The target is a phage portal protein, or possibly one domain of it. The site lies along a helix and a neighbouring stretch of helix and loop, mixing hydrophobic and charged side chains. A 94-residue minibinder faced it mainly with strands and loops. All structures and outcomes here were computed by a model, and none was tested experimentally.

Target sequence: MGYLYDEGVFSAPETALTAAEIEARKVALVQSFMDAAARSLRYDSIANAITYADEPAVPKFQSEGQAFRAWRSLVWARCYEILADVEAGERDVPSDGELIDQLPRLQLPGSGAGN

Starting binder, the first lead: DVIEDFVDFIVEKVSEEDFENGEISKETMKEILKDSFSYFYDNGYIIEDAYVESDNYYYPSAIAKNEDDRYVIFLSPEGSLFLYNPYTGELYVQ

Predicted structure:
């Protein structure tokens, strides 16, 4: 909430986000980022992409599903580490940019690195 | 210098907005992204519009691509810009 009463020197915003609300928004950001990556390869969501991981009928879909599955796990593992550090007082809550920047990168088949 | 121009445009547009609880609205984010697409068009990219208008995303996104490159463009309510190439792993963050 970015407004103040113009007539007074007192007023914080009417509501401040709680720690739980901030955490929920960061979780939503991370989920949305992963879903956007999956949709760029024409999957409905990262969860949808992962459903192909154990289906060999189209090897390309299977390989991509496996990559998304591994990536999602690594992303959430890193998020839990960050949360633990914040809860311990060892770091501040990251900005949206700082959070996404420190997450593992997706490694798709044929990305030049090999499987 | 398409990426620098795009980033500078987004940063300027975001700096002009009023934030509520540290955020700008989803609709405003969509508008800013759509307004910035000319930088990509002028440099030989096309924009796939598949994600900017979707109600299934919490935050707007688009794909800018040419024959060589693809970037998922993602803008967060705090005004952070992400350009992500899922094939190379290249991530640009502001």
């Amino acid at each position: 909430m970015g407004y103040l009463y113009d007539e007074g020197v007192f007023s914080a915003p009417e509501t401040a986000l709680t720690a739980a609300e901030i955490e929920a928004r960061k979780v939503a950001l991370v989920q949305s980022f992963m879903d956007a990556a999956a949709r760029s390869l024409r999957y409905d969501s990262i969860a949808n992409a992962i459903t192909y991981a154990d289906e060999p009928a189209v090897p390309k879909f299977q390989s991509e599903g496996q990559a998304f599955r591994a990536w999602r796990s690594l992303v959430w593992a890193r998020c839990y580490e960050i949360l633990a550090d914040v809860e311990a007082g060892e770091r501040d809550v990251p900005s949206d940019g700082e959070l996404i920047d420190q997450l593992p990168r997706l490694q798709l088949p044929g990305s030049g690195a090999g499987n | 210098d398409v990426i620098e121009d795009f980033v500078d445009f987004i940063v300027e547009k975001v700096s002009e907005e009023d934030f509520e609880n540290g955020e700008i609205s989803k609709e405003t984010m969509k508008e800013i992204l759509k307004d910035s697409f000319s930088y990509f068009y002028d440099n030989g990219y096309i924009i796939e519009d598949a994600y900017v208008e979707s109600d299934n995303y919490y935050y707007p996104s688009a794909i800018a691509k040419n024959e060589d490159d693809r970037y998922v463009i993602f803008l967060s309510p705090e005004g952070s810009l992400f350009l992500y190439n899922p094939y190379t792993g290249e991530l640009y963050v502001q």

## Round 1: Ser80 to Asp

The binder's Ser80, on strand 5, hydrogen-bonded to the backbone of target Gly97. With Asp, predicted binding was essentially unchanged. Asp kept that bond and packed on Gly97, but brought negative charge near target Asp96, so gain and cost may have cancelled.

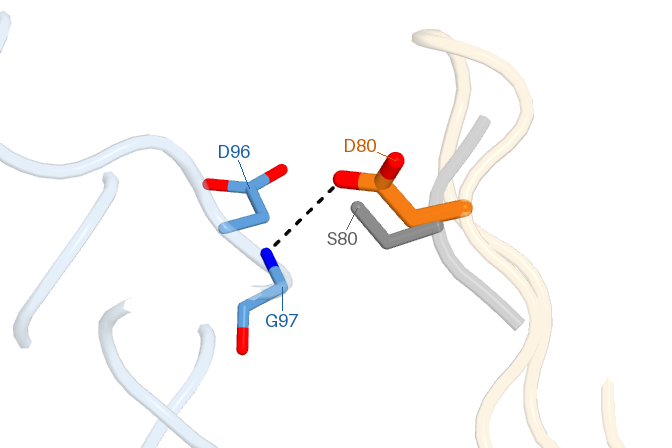
Ser80 to Asp beside Asp96 and Gly97, with the old side chain gray, the new one orange and target residues blue. Only one of the repeated predictions is pictured each time, with dashes for its possible hydrogen bonds; the discussion ignores those that don't recur across predictions.

## Round 2: Tyr87 to Phe

Binder Tyr87 packed from a loop against the target's Leu41 and Leu108. The mutation made no real difference to predicted binding. Phe touched both leucines too, suggesting that the hydroxyl contributed little.

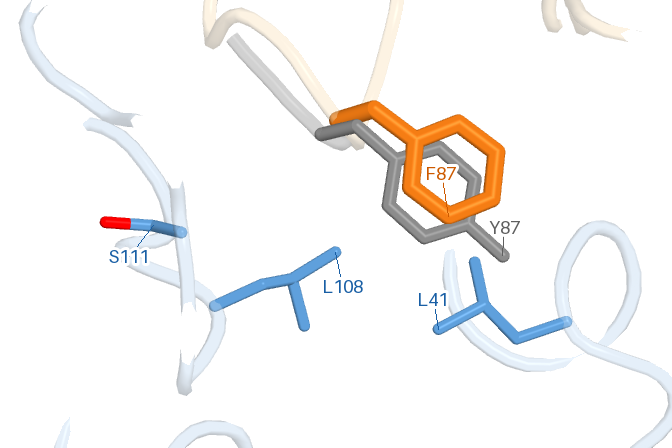
Tyr87 to Phe, with target Leu41, Leu108 and Ser111.

## Round 3: Val93 to Leu

On binder strand 6, Val93 rested against target Gly97 and Asp101. Predicted binding held level with Leu. The larger side chain found the same partners and no new ones.

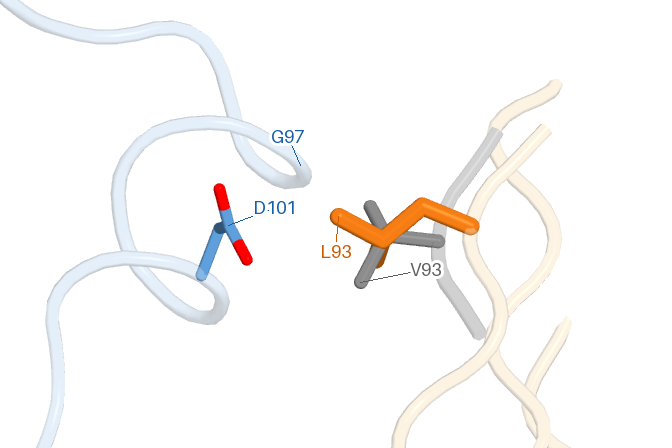
Val93 to Leu near target Gly97 and Asp101.

## Round 4: Tyr57 to Gly

The binder's loop residue Tyr57 packed on target Asp35. Removing its side chain left predicted binding about the same. The Gly backbone hydrogen-bonded to target Ser32 and binder Asn56 met target Gln31, perhaps compensating for the ring.

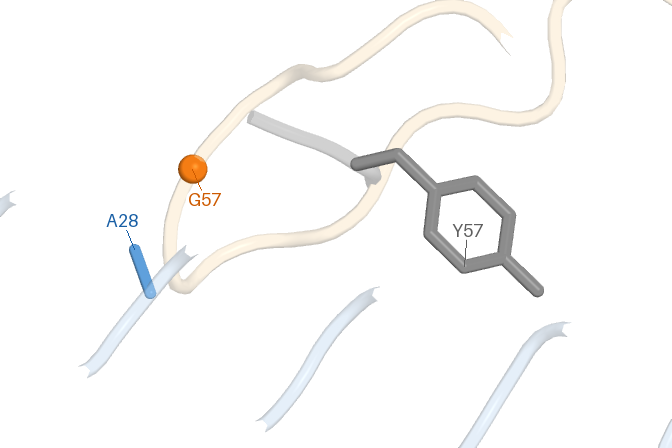
Tyr57 to Gly near target Ala28, with the old binder laid onto the new pose.

## Round 5: Arg70 to Ile

Arg70, on binder strand 4, hydrogen-bonded to the backbone of target Ser40. Ile gave no appreciable change in predicted binding. It packed on Ser40 instead, so the hydrogen bond seemed dispensable. The starting design remained the current lead.

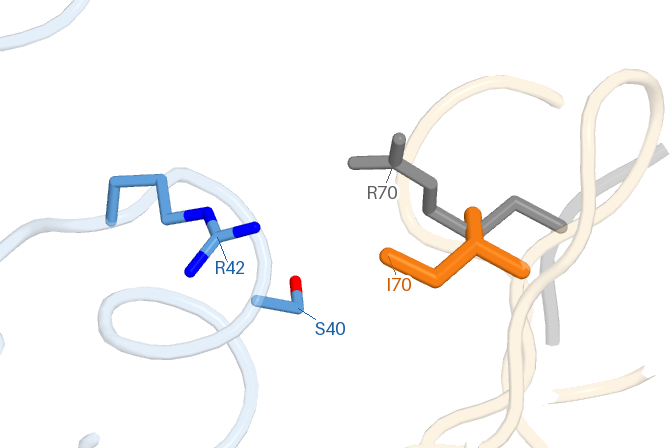
Arg70 to Ile beside target Ser40 and Arg42.

## Round 6: Tyr84 to Arg

On strand 5, binder Tyr84 packed on target Phe33 and hydrogen-bonded to the backbone of target Leu106. Predicted binding was weaker with Arg, which was not kept. Arg still touched Phe33 but lost the bond, and binder Phe74, Pro86 and Val93 each lost some packing. A flexible, charged side chain probably suited this hydrophobic patch less than a ring.

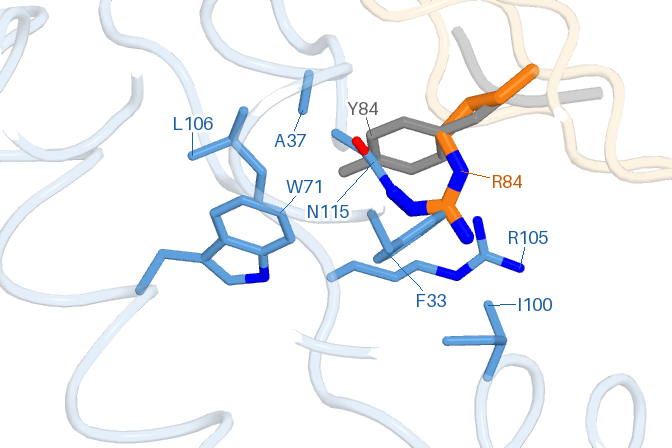
Tyr84 to Arg among target residues including Phe33, Trp71 and Leu106.

## Round 7: Arg70 to Leu

This mutation again replaced the binder arginine that bonded to target Ser40. Predicted binding was stronger, and the variant became the current lead. Leu only grazed Ser40, while binder Tyr84 gained packing on target Ala37. Shedding the charge was unlikely to be the whole reason, since Ile had done that too. Leu may have let the sheet settle differently.

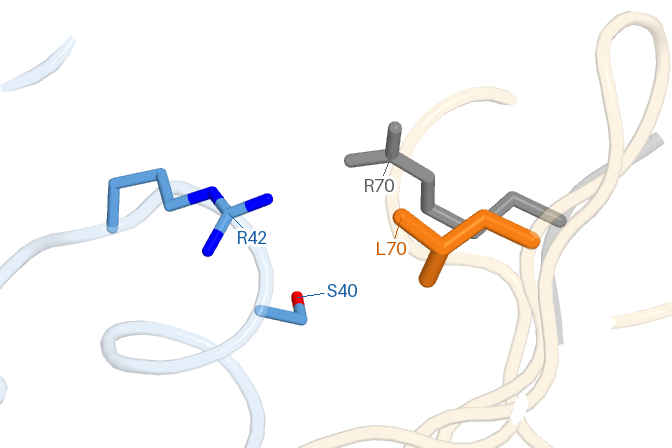
Arg70 to Leu, with target Ser40 and Arg42.

## Round 8: Val72 to Arg

Binder Val72, also on strand 4, packed on target Ala36. Arg strengthened predicted binding and joined Leu70 in the current lead. It retained the packing and added hydrogen bonds to the target's Ala36 backbone and Ser40. Binder Asp49 and Tyr51 also engaged target Arg39, although Tyr84 lost its bond to Leu106. Arginine's long stem and polar tip probably let it both pack and bond along the helix.

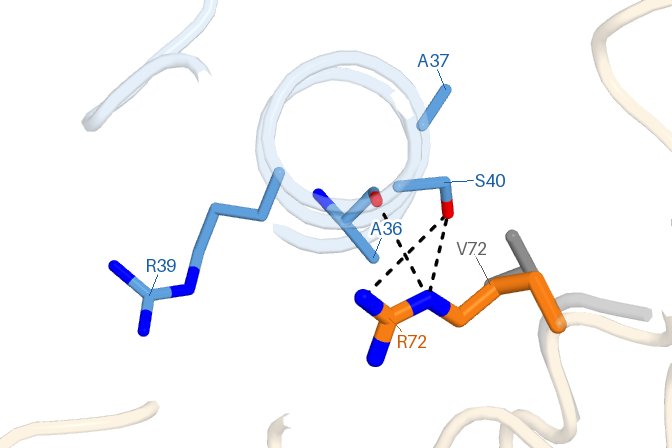
Val72 to Arg against target Ala36, Ala37, Arg39 and Ser40.

## Round 9: Lys13 to Glu

Lys13, in the binder's first helix, had no consistent contact with the target. Reversing its charge gave stronger predicted binding, and Glu13 was carried into the current lead. Glu made no lasting contact either. Elsewhere, binder Tyr57 packed on target Arg25 and Ala28, and binder Tyr59 bonded to the backbone of target Leu29. The effect was presumably indirect, and the contacts did not reveal its cause.

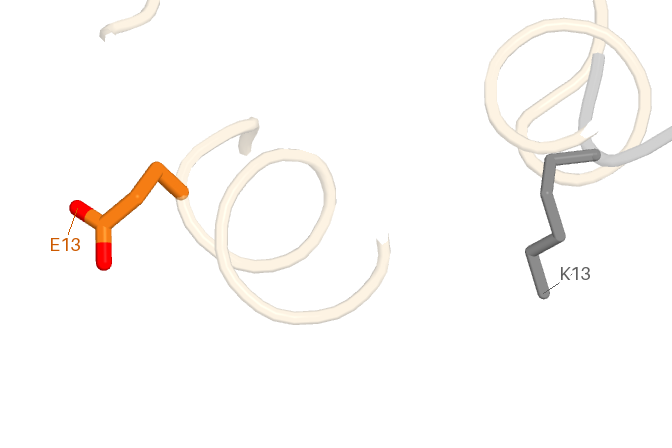
Lys13 to Glu, with the old binder laid onto the new pose and no target residue close enough to draw.

## Round 10: Arg72 to Ala

Binder Arg72 packed on target Ala36 and hydrogen-bonded to its backbone and to Ser40, despite lying near the positive Arg39. Predicted binding became much weaker with Ala, so Arg stayed. Ala hardly reached the helix, and binder Tyr51 lost its packing on Arg39. Together with round 8, this suggested that the position needed reach and hydrogen bonding.

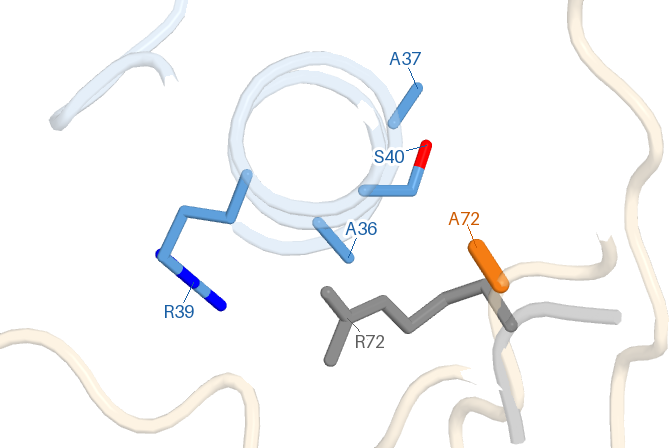
Arg72 to Ala facing target Ala36, Ala37, Arg39 and Ser40.

## Round 11: Gly89 to Gln

Gly89, on binder strand 6, hydrogen-bonded through its backbone to target Arg105. The Gln variant had far weaker predicted binding and was dropped. Gln kept a backbone bond to Arg105 and added bonds to target Arg78 and Gln102, but the binder sat in a different pose. The original arrangement may have had no room for this side chain.

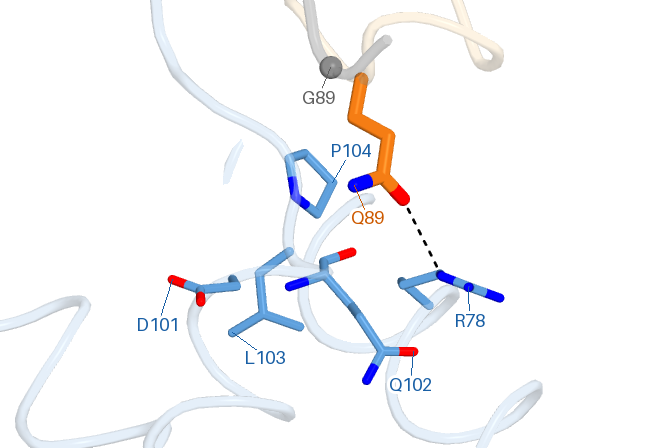
Gly89 to Gln near target Arg78 and Asp101 through Pro104, with the old binder laid onto the new pose.

## Round 12: Pro86 to Phe

The binder's loop residue Pro86 packed on target Leu41. Phe made predicted binding much weaker, leaving the current lead in place. It reached target Ala37, Ser40 and Leu106, but binder Tyr87 lost both its leucine contacts and Tyr84 lost Ala37. The bulky ring probably displaced its neighbours or reshaped the loop.

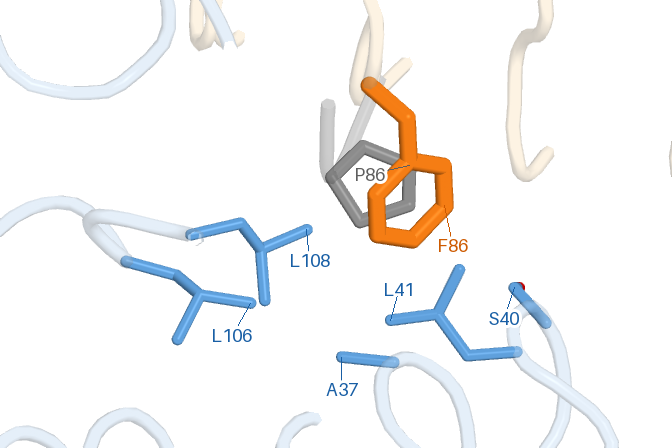
Pro86 to Phe among target Ala37, Ser40, Leu41, Leu106 and Leu108.

## Round 13: Ser80 to Asp

In the current lead, binder Ser80 only brushed target Asp96 and Gly97. The mutation tolerated in round 1 now gave far weaker predicted binding and was discarded. The model could not place this binder reliably, so its contacts were uncertain. Repulsion from Asp96 may have mattered more in this background.

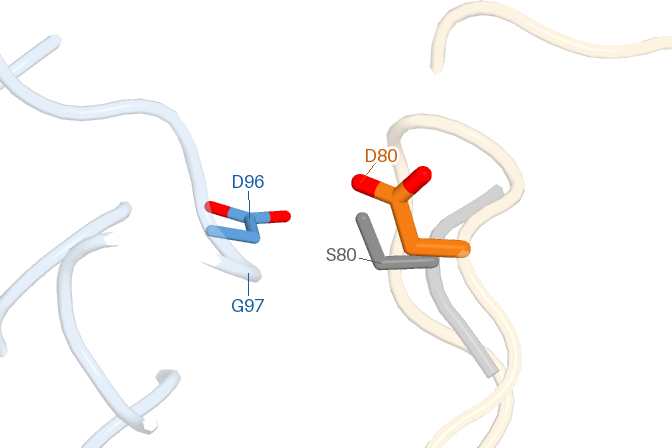
Ser80 to Asp near target Asp96 and Gly97, with the variant laid onto the earlier design's pose.

## Round 14: Leu70 to Glu

Binder Leu70 made only glancing contact with target Ser40. Predicted binding was much weaker with Glu, and Leu was retained. Glu touched Ser40 just as lightly, and binder Tyr84 lost its bond to target Leu106, which the current lead had regained. That bond had also disappeared in round 8 as predicted binding strengthened, so the contacts left this result largely unexplained.

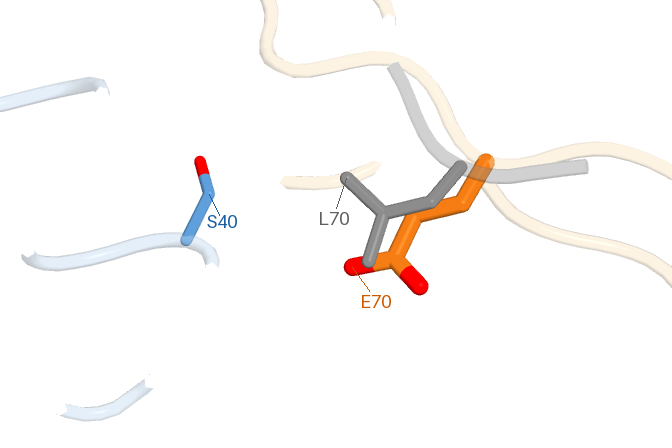
Leu70 to Glu beside target Ser40.

## Round 15: Tyr51 to Gln

On binder strand 2, Tyr51 packed against target Arg39. Gln weakened predicted binding and was not adopted. It scarcely touched Arg39, and binder Asn21 lost a backbone bond to target Arg25. An aromatic face probably offered the arginine a better surface than a small amide did.

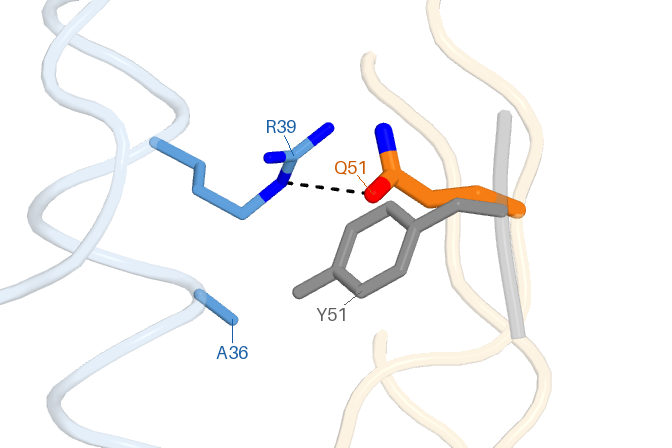
Tyr51 to Gln near target Ala36 and Arg39.

## Round 16: Gly89 to Leu

Binder Gly89, whose backbone bonded to target Arg105, was next given a hydrophobic side chain. Predicted binding was far weaker, so Gly remained. Leu kept a backbone bond and packed on target Gln102 and Leu103, but binder Tyr84 lost its bond to Leu106 and Pro86 left Leu41. As with Gln, the position seemed to need glycine's small size or backbone freedom.

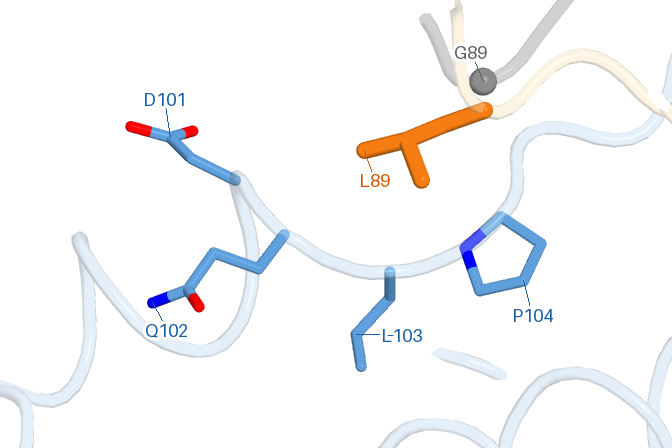
Gly89 to Leu near target Asp101 through Pro104, with the old binder laid onto the new pose.

## Round 17: Phe82 to Trp

From strand 5, binder Phe82 packed against target Phe33, Asp96, Gly97 and Ile100. Trp gave much weaker predicted binding and was set aside. It kept those partners and added target Leu29, while binder Tyr59 lost its bond to Leu29. The larger ring may have crowded a space that Phe already filled.

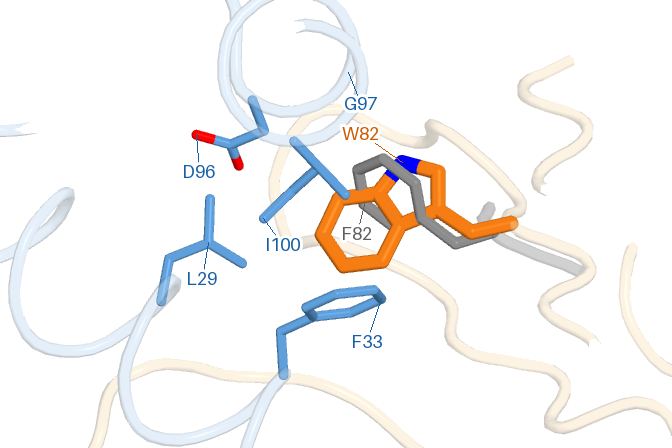
Phe82 to Trp among target Leu29, Phe33, Asp96, Gly97 and Ile100.

## Round 18: Pro86 to Glu

Binder Pro86, resting on target Leu41, was exchanged for an acidic residue. Predicted binding was again far weaker, and Pro stayed. No trustworthy pose emerged. Since Phe had also fared poorly, proline's compact shape and rigid backbone probably mattered, and a charge beside leucine may have added to the cost.

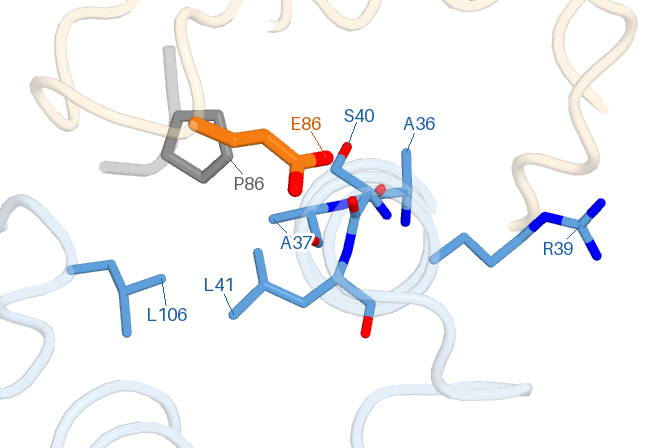
Pro86 to Glu near target residues including Leu41 and Leu106, with the variant laid onto the earlier design's pose.

## The final design and what the target wants

The best design came from round 9 and carried Lys13 to Glu, Arg70 to Leu and Val72 to Arg. Its predicted binding was far stronger than the starting design's, with a confidently modelled interface.

Final binder: DVIEDFVDFIVEEVSEEDFENGEISKETMKEILKDSFSYFYDNGYIIEDAYVESDNYYYPSAIAKNEDDLYRIFLSPEGSLFLYNPYTGELYVQ

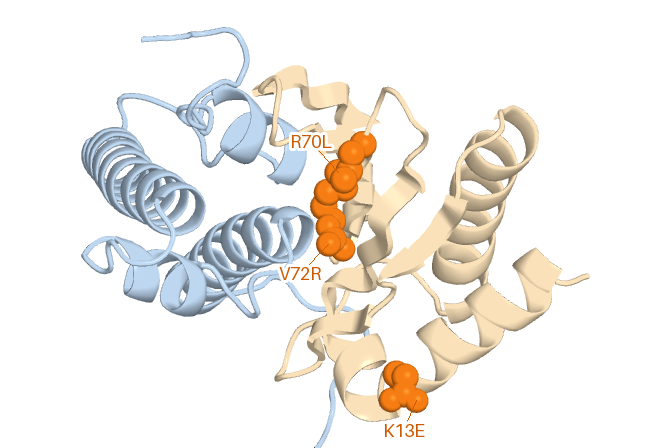
The final complex, with the target pale blue, the binder pale orange and side chains that differ from the start as orange spheres.

The predictions favored an aromatic core, with binder Phe82 and Tyr84 around target Phe33 and Ile100. Phe74, never mutated, packed alongside them. On the target helix, they favored binder Arg72 bonding to Ala36 and Ser40, and the ring of Tyr51 against Arg39. Leu was preferred at binder position 70 and Glu at 13, for unclear reasons. Binder positions 57, 87 and 93 tolerated the mutations tried in the starting design.

The predictions argued against replacing binder Pro86 or Gly89, enlarging Phe82, shortening Arg72, or placing Arg at 84, Glu at 70 or, in the final background, Asp at 80. They tended to favor side chains that fitted without disturbing their neighbours over larger ones that simply reached more of the target.